Shaping a minibinder against a Spirochaetota chemotaxis protein

A tyrosine on a strand, flanked by a loop isoleucine and several charged side chains, marks this site on a chemotaxis protein from Spirochaetota. All structures and binding outcomes here are computed, not measured.

Target sequence, possibly a single domain: MQIKADFINPFLEAATIVFRDVLQQDLIRGKIGIKDSPAPSHEIAIVIGVVGSFSGEVVYSMNYDAAYKISRKLVPGLSDDDVKNEYKDILGEIANMTTGNAMNIFTSAGQSVEITTPNIQETQNTSVRFNKKPTLSINLYSKFGRIEVNVAIA

Starting binder, 70 residues: MDKEIKELIKIFKKMNRKELEKQYEIYSKKLEKYYDLYIKASKKDKKEVEKIIVFLNEVLFYLKQIIKKQ

The predicted pose of the binder on its target:
């Protein structure tokens, strides 16, 4: 099975749009690498499924530090206790916007796909398993920190 | 991994939590400074500033990882 950049680019572009428009942050793209699984490398994962013309999984992963900084940017004034309790809901809003932007990009490219509701999880507290699949991986960089993006085609 | 990052990690691993948190503050301020420069930079200069931002992000990431294990 061949990994196609067509799958990763909409999700990279969507994240770029959301960070620019909502978080006032220009994302810097790292180098594309290959992994044997979409499994998240860091403490927090946002898991998105894609079904249709292409099938696969997209996993965004970051540490708590990055998640809290993003959350505080979107909801200024959060206390340390509040951000720990609310970051998942806040990241959910970012993830939903990213999903919507990715869907628009796929549609504009003439591709018929369905994208699932993002599932946000703490990797240390979950038993969710990721099957081995050829995976494209790239880091995105911002003032908030590093975000891993893993895209696996089923 | 970048050779310079590997050397910094060796140094960081010998530090206590207070020293590590001070390093995190220093590198965080550098990241803010270089992102301000990035916004102002010409298209030509942005590429050099991007390399520095990536480096600072990587340092901060590994610093947090080391602090967590303290």
């Amino acid at each position: 099975m061949q990994i196609k950049a067509d799958f990763i680019n909409p999700f990279l572009e969507a994240a770029t749009i959301v960070f620019r428009d909502v978080l006032q942050q220009d994302l810097i793209r790292g180098k594309i690498g290959i992994k044997d699984s979409p499994a998240p490398s860091h403490e927090i994962a946002i898991v998105i499924g894609v079904v249709g013309s292409f099938s696969g999984e997209v996993v965004y992963s970051m540490n708590y530090d990055a998640a809290y900084k993003i959350s505080r940017k979107l909801v200024p004034g959060l206390s340390d206790d509040d951000v720990k309790n609310e970051y998942k809901d806040i990241l959910g809003e970012i993830a939903n916007m990213t999903t919507g932007n990715a869907m628009n990009i796929f549609t504009s490219a003439g591709q018929s796909v369905e994208i699932t509701t993002p599932n946000i999880q703490e990797t240390q507290n979950t038993s969710v398993r990721f099957n081995k699949k050829p995976t494209l991986s790239i880091n995105l960089y911002s003032k908030f920190g590093r975000i891993e993006v893993n895209v696996a085609i089923a | 991994m970048d050779k310079e990052i590997k050397e910094l990690i060796k140094i960081f691993k010998k530090m206590n939590r207070k020293e590590l948190e001070k390093q995190y503050e220093i590198y965080s301020k550098k990241l803010e400074k270089y992102y301000d420069l990035y916004i102002k930079a010409s298209k030509k200069d942005k590429k050099e500033v991007e390399k520095i931002i990536v480096f600072l992000n990587e340092v901060l990431f590994y610093l947090k990882q080391i602090i967590k294990k303290q």

The binder meets that tyrosine, target Tyr141, and its surroundings through helices 2 and 3. Every change is in the binder, and each design is built on and compared with the running best.

1. What do Glu32Asp, Tyr38Arg and Val54Ile do to the starting binder? On helix 2, Glu32 forms a salt bridge with target Lys143 and Tyr38 rests on target Ile28; on helix 3, Val54 touches target Tyr141. Prediction: The changes are expected to help, and this becomes the running best. Asp32 keeps its bridge, Arg38 adds one to target Asp26, and Ile54 spans target Ile28 and Tyr141, although binder Leu31 leaves target Lys143. The added charge pair and fuller hydrophobic packing may both contribute.

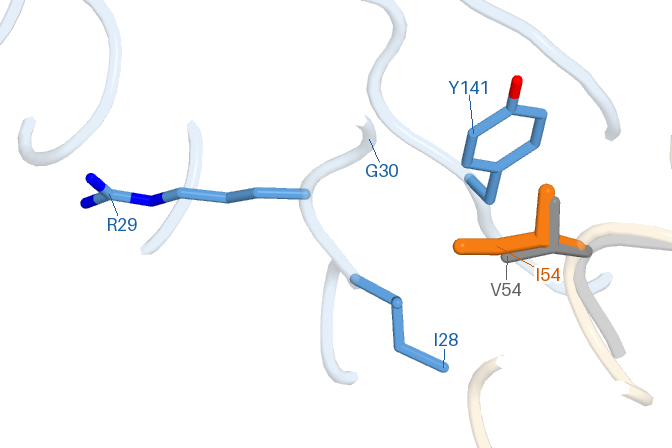
Val54Ile near target Ile28 and Tyr141, with the old side chain gray, the new one orange and target residues blue. Each close-up shows one of several predicted models, with close polar atoms joined by dashes; only those that persist from model to model count as bonds in the text.

2. How do Tyr35Leu and Ile39Glu fare on helix 2? Tyr35 hydrogen-bonds to the backbone of target Asp26 and Tyr141 and touches target Ile28, Ser142 and Lys143; Ile39 has no steady partner. Prediction: The pair is predicted to boost binding and is carried forward. Leu35 touches only target Lys143, and Glu39 lies near the like charge of target Asp26, so the contacts do not explain the gain.

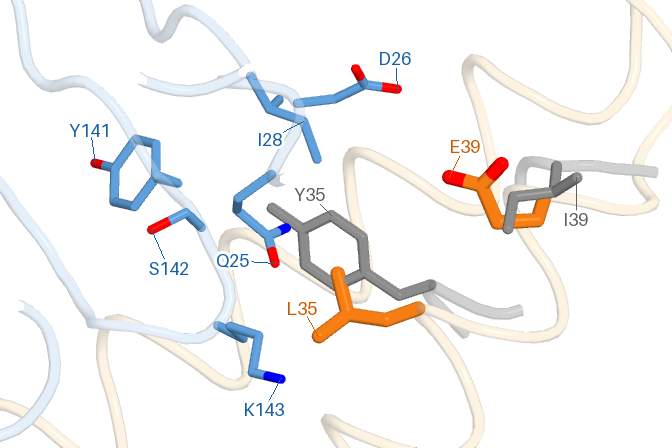
Tyr35Leu and Ile39Glu near target Asp26, Ile28 and Lys143.

3. What follows from Tyr24Arg, Leu35Asp and Lys68Tyr? Tyr24, on helix 2, hydrogen-bonds to target Asp65 and Lys69, Leu35 touches target Lys143, and Lys68, on helix 3, pairs with target Glu43. Prediction: This design is predicted to bind more weakly and is set aside. Asp35 stays against target Lys143 and hydrogen-bonds to target Gln25, but Arg24 and Tyr68 find no steady partners. The lost polar links probably outweigh the new one.

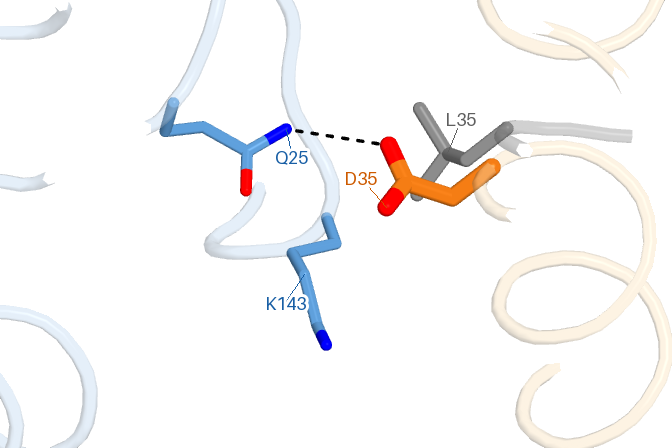
Leu35Asp beside target Gln25 and Lys143.

4. What about Lys40Ile, Asn57Ser and Lys64Glu? Lys40, on helix 2, has no steady contact. On helix 3, Asn57 touches target Tyr141 and Gly145 and bonds to the backbone of target Ser142, while Lys64 pairs with target Asp65. Prediction: The set is predicted to be advantageous and joins the running best. The binder shifts: Ser57 lies against target Tyr141, Glu64 hydrogen-bonds to target Asn63, and Ile40 stays free. Binder Phe61 trades target Asn63 for Ser41, and binder Tyr24 loses its hydrogen bonds. The smaller serine may allow a better seating, but no change is isolated.

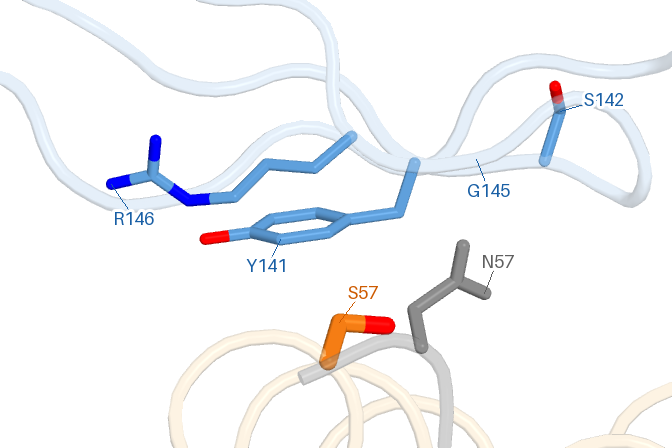
Asn57Ser near target Tyr141, Ser142 and Gly145.

5. Do Tyr62Gln on helix 3 and Gln70Leu at the chain's end matter? Neither original residue steadily touches the target. Prediction: Both are predicted to be tolerated, with binding about level, and the running best stands. The new side chains also stay clear, and a salt bridge appearing between binder Asp36 and target Lys143 brings no evident benefit.

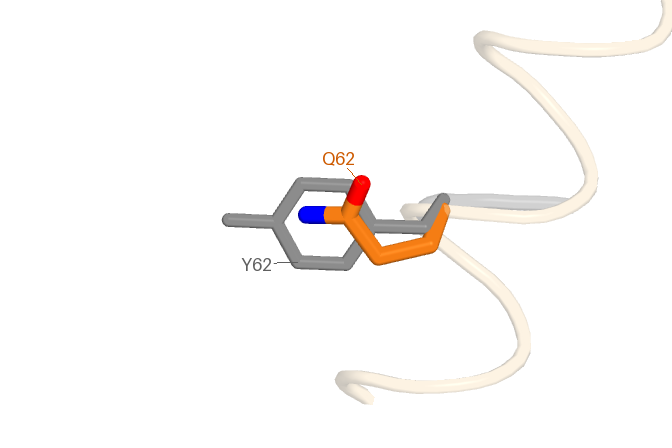
Tyr62Gln, with no target residue close enough to draw.

6. What comes of Ile9Val on helix 1, with Asp45Asn and Leu56Tyr on helix 3? All three positions lack steady target contacts. Prediction: Binding is expected to stay about the same, and the changes are not kept. The replacements gain no partners, which likely explains the result.

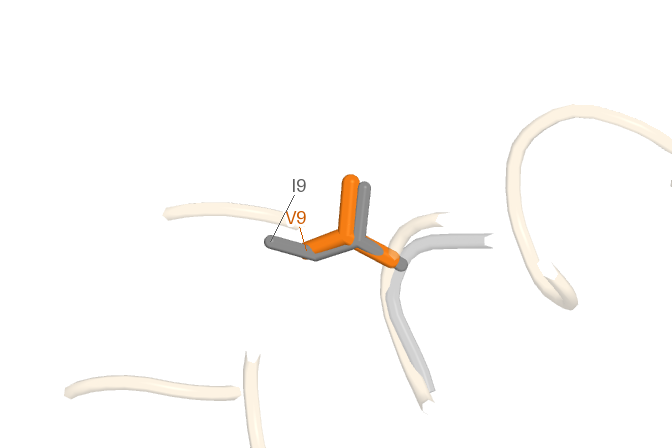
Ile9Val, with no target residue in drawing range.

7. How do Ile54Trp and Glu58Leu affect helix 3's fit? Ile54 spans target Ile28 and Tyr141. Glu58 hydrogen-bonds to target Asn139 and Tyr141 and forms a salt bridge with target Arg146. Prediction: The pair is predicted to diminish binding sharply and is dropped. No reliable bound arrangement emerges. Tryptophan may be too bulky, and leucine cannot supply a carboxylate's polar bonds.

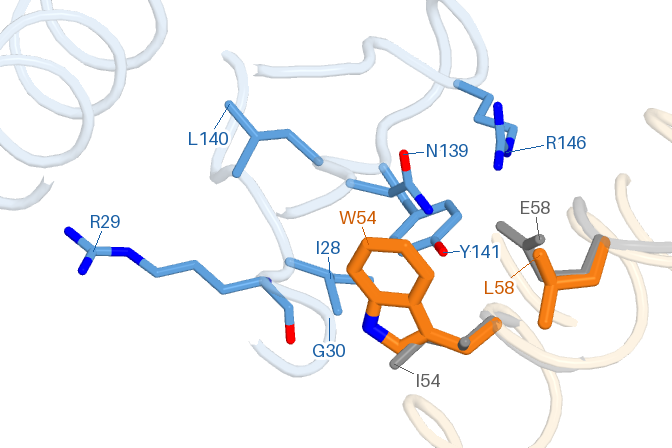
Ile54Trp and Glu58Leu with target Ile28, Asn139, Tyr141 and Arg146.

8. What if Ile54Trp comes with Glu39Trp and Phe61Tyr? Ile54 meets target Ile28 and Tyr141, Glu39 now touches target Lys143, and Phe61, on helix 3, lies against target Ser41, His42 and Arg146. Prediction: This is expected to hurt greatly, so the running best stays. The binder cannot be placed with confidence. All three side chains grow, making crowding a plausible cause.

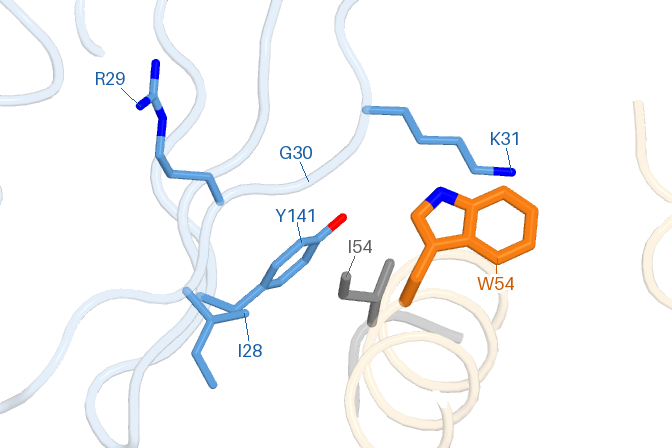
Ile54Trp near target Ile28, Gly30 and Tyr141.

9. Where do Glu50Met, Ile54Leu and Phe61Thr lead? Glu50, on helix 3, shares target Ile28 with Ile54, while Phe61 covers target Ser41, His42 and Arg146. Prediction: The design is predicted to bind far more weakly and is discarded. Its placement is uncertain. Threonine lacks the ring's broad surface, and leucine branches differently from isoleucine, so packing may suffer at either spot.

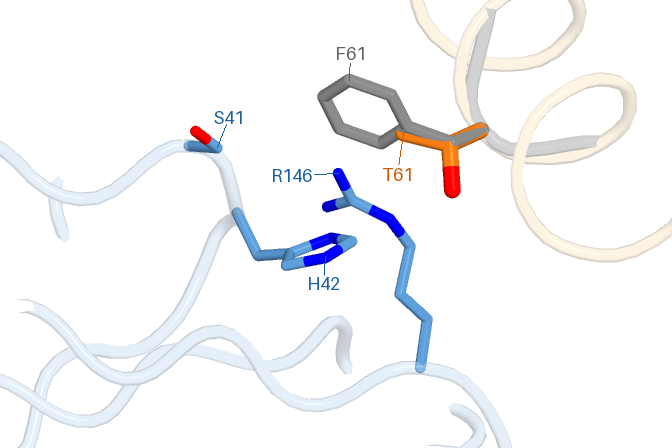
Phe61Thr with target Ser41, His42 and Arg146.

10. What happens when Tyr34Gln, on helix 2, accompanies Leu56Tyr and Gln70Leu? None of the old residues has a lasting target contact. Prediction: The trio is predicted to be tolerated, without real gain, and is not adopted. The positions remain outside the interface, probably the reason, though binder Asp36 again pairs with target Lys143.

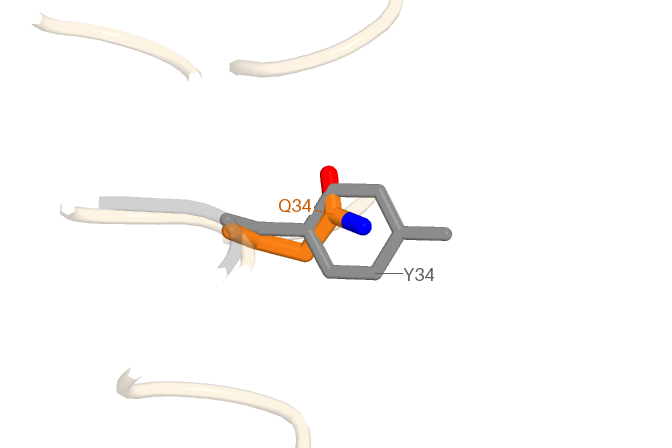
Tyr34Gln, with no target residue near enough to show.

11. What is the effect of replacing two acids, through Asp36Ile and Glu50Ile? Asp36, on helix 2, has no steady partner in the running best; Glu50 leans on target Ile28. Prediction: The changes are predicted to be highly damaging and are left behind. Ile36 makes no contact, and Ile50 only grazes target Ile28. The binder shifts, taking its Glu64 from target Asn63 toward the like charge of target Asp65. Glutamate's longer reach at position 50 may help hold the earlier seating.

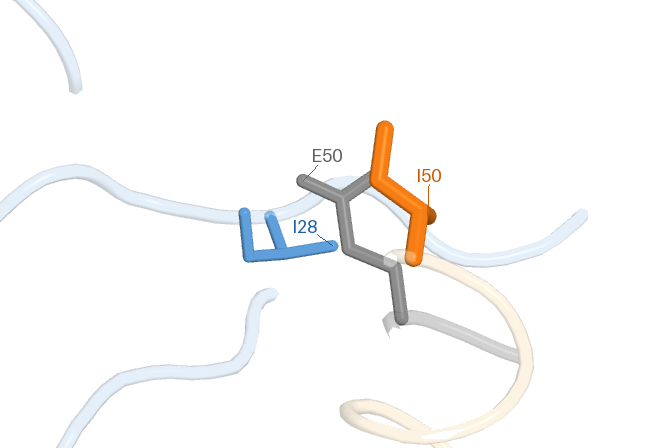
Glu50Ile beside target Ile28.

12. Does Ile9Val with Glu21Ile, on helix 2, alter anything? Neither starting residue engages the target. Prediction: Binding is expected to hold roughly steady, and the running best is unchanged. Both replacements stay off the target, and the bridge from binder Asp36 to target Lys143 recurs without apparent effect.

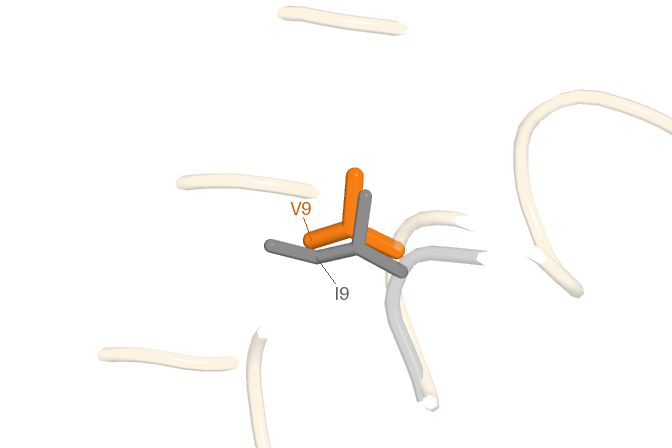
Ile9Val, with no target residue close enough to appear.

13. How does the binder take Glu50Ile, Glu58Thr and Phe61Trp? Glu50 touches target Ile28, Glu58 bonds to target Asn139, Tyr141 and Arg146, and Phe61 sits by target His42. Prediction: Together they are predicted to diminish binding severely, and none is kept. No dependable complex is modelled. Threonine is probably too short for glutamate's bonds, though the other changes may share the blame.

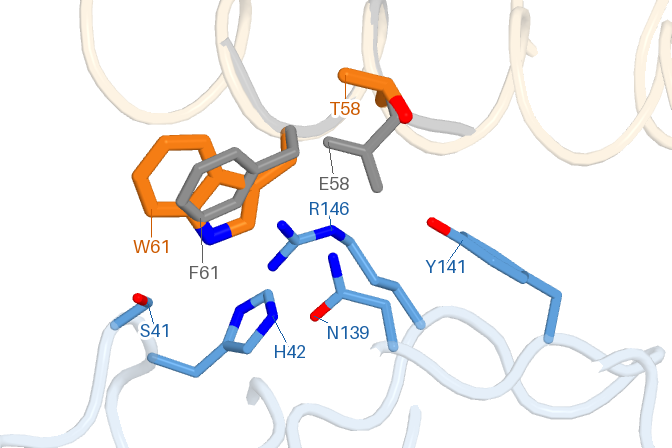
Glu58Thr and Phe61Trp with target His42, Asn139, Tyr141 and Arg146.

14. What do the reversions Leu35Tyr and Glu64Lys do alongside Ile54Leu? Leu35 meets target Lys143, Glu64 target Asn63, and Ile54 target Ile28 and Tyr141. Prediction: The design is predicted to bind much more weakly, leaving the running best in place. Its bound position is unresolved. The restored residues may no longer suit the shifted binder, or leucine may fit poorly, as suspected in design 9.

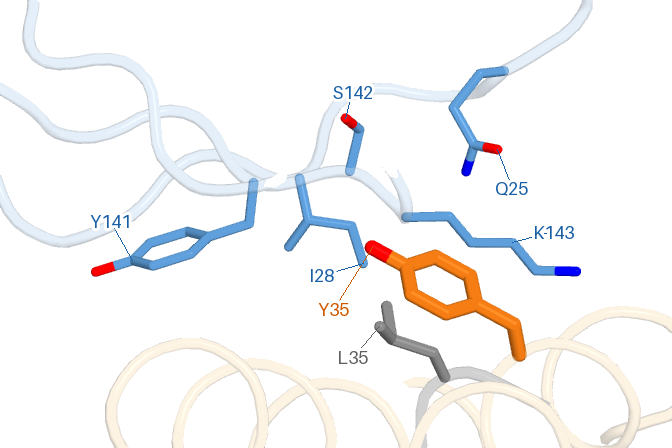
Leu35Tyr near target Gln25, Ile28 and Lys143.

15. What results from Ser57Thr, Glu58Gln and Glu64Gln? Ser57 and Glu58 both touch target Tyr141, Glu58 also pairs with target Arg146, and Glu64 bonds to target Asn63. Prediction: Though conservative, the changes are expected to hurt badly and are rejected. There is no trustworthy placement to inspect. Glutamine can hydrogen-bond but cannot form a salt bridge, suggesting that charge matters at position 58.

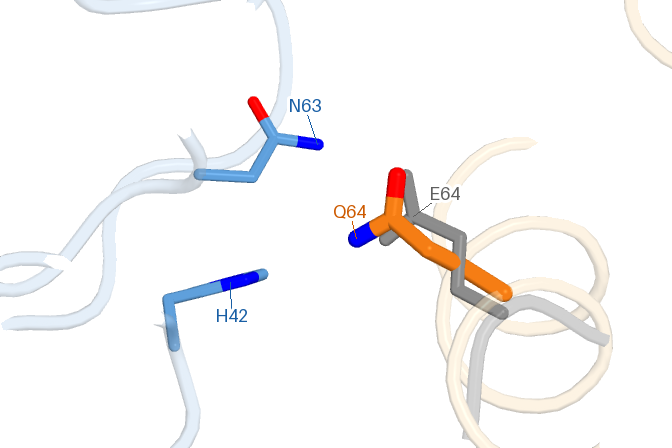
Glu64Gln with target His42 and Asn63.

16. And Glu58Gln with Arg38Trp and Glu64Ser? Arg38 rests on target Ile28, while the glutamates' partners include target Arg146 and Asn63. Prediction: This set is predicted to be very damaging and is not carried forward. Its contacts cannot be read reliably. As in design 15, both acids are lost, so their roles cannot be separated, and tryptophan's bulk may add to the cost.

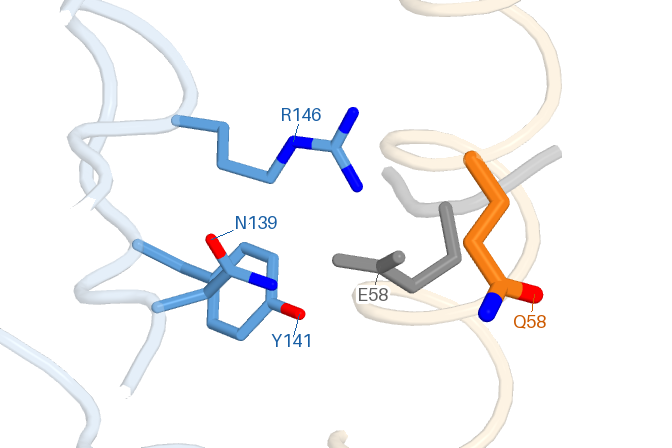
Glu58Gln near target Asn139, Tyr141 and Arg146.

The best overall is design 4, which has a confidently modelled interface and is predicted to bind far more tightly than the start. It carries Glu32Asp, Tyr35Leu, Tyr38Arg, Ile39Glu, Lys40Ile, Val54Ile, Asn57Ser and Lys64Glu.

Final sequence: MDKEIKELIKIFKKMNRKELEKQYEIYSKKLDKYLDLREIASKKDKKEVEKIIIFLSEVLFYLEQIIKKQ

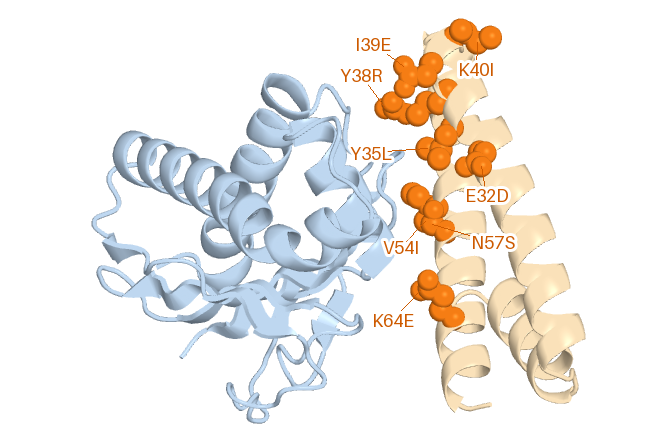
The final complex, with the target pale blue, the binder pale orange and side chains that differ from the start as orange spheres.

The predictions favor an interface carried by helix 3: isoleucine at 54 across target Ile28 and Tyr141, glutamate at 58 for target Asn139, Tyr141 and Arg146, and phenylalanine at 61 against target Ser41, His42 and Arg146. Around these, binder Arg38, Glu50 and Ile53 enclose target Ile28, binder Leu35 and Glu39 meet target Lys143, and the binder's small Ser57 fits against target Tyr141. Binder Glu64 and Lys68 add polar links to target Asn63 and Glu43, respectively.

They disfavor designs with tryptophan or leucine at 54, a neutral residue at 58, or replacements at 50 or 61, although each warning rests on combined changes. Changes confined to positions away from the target are expected to offer little.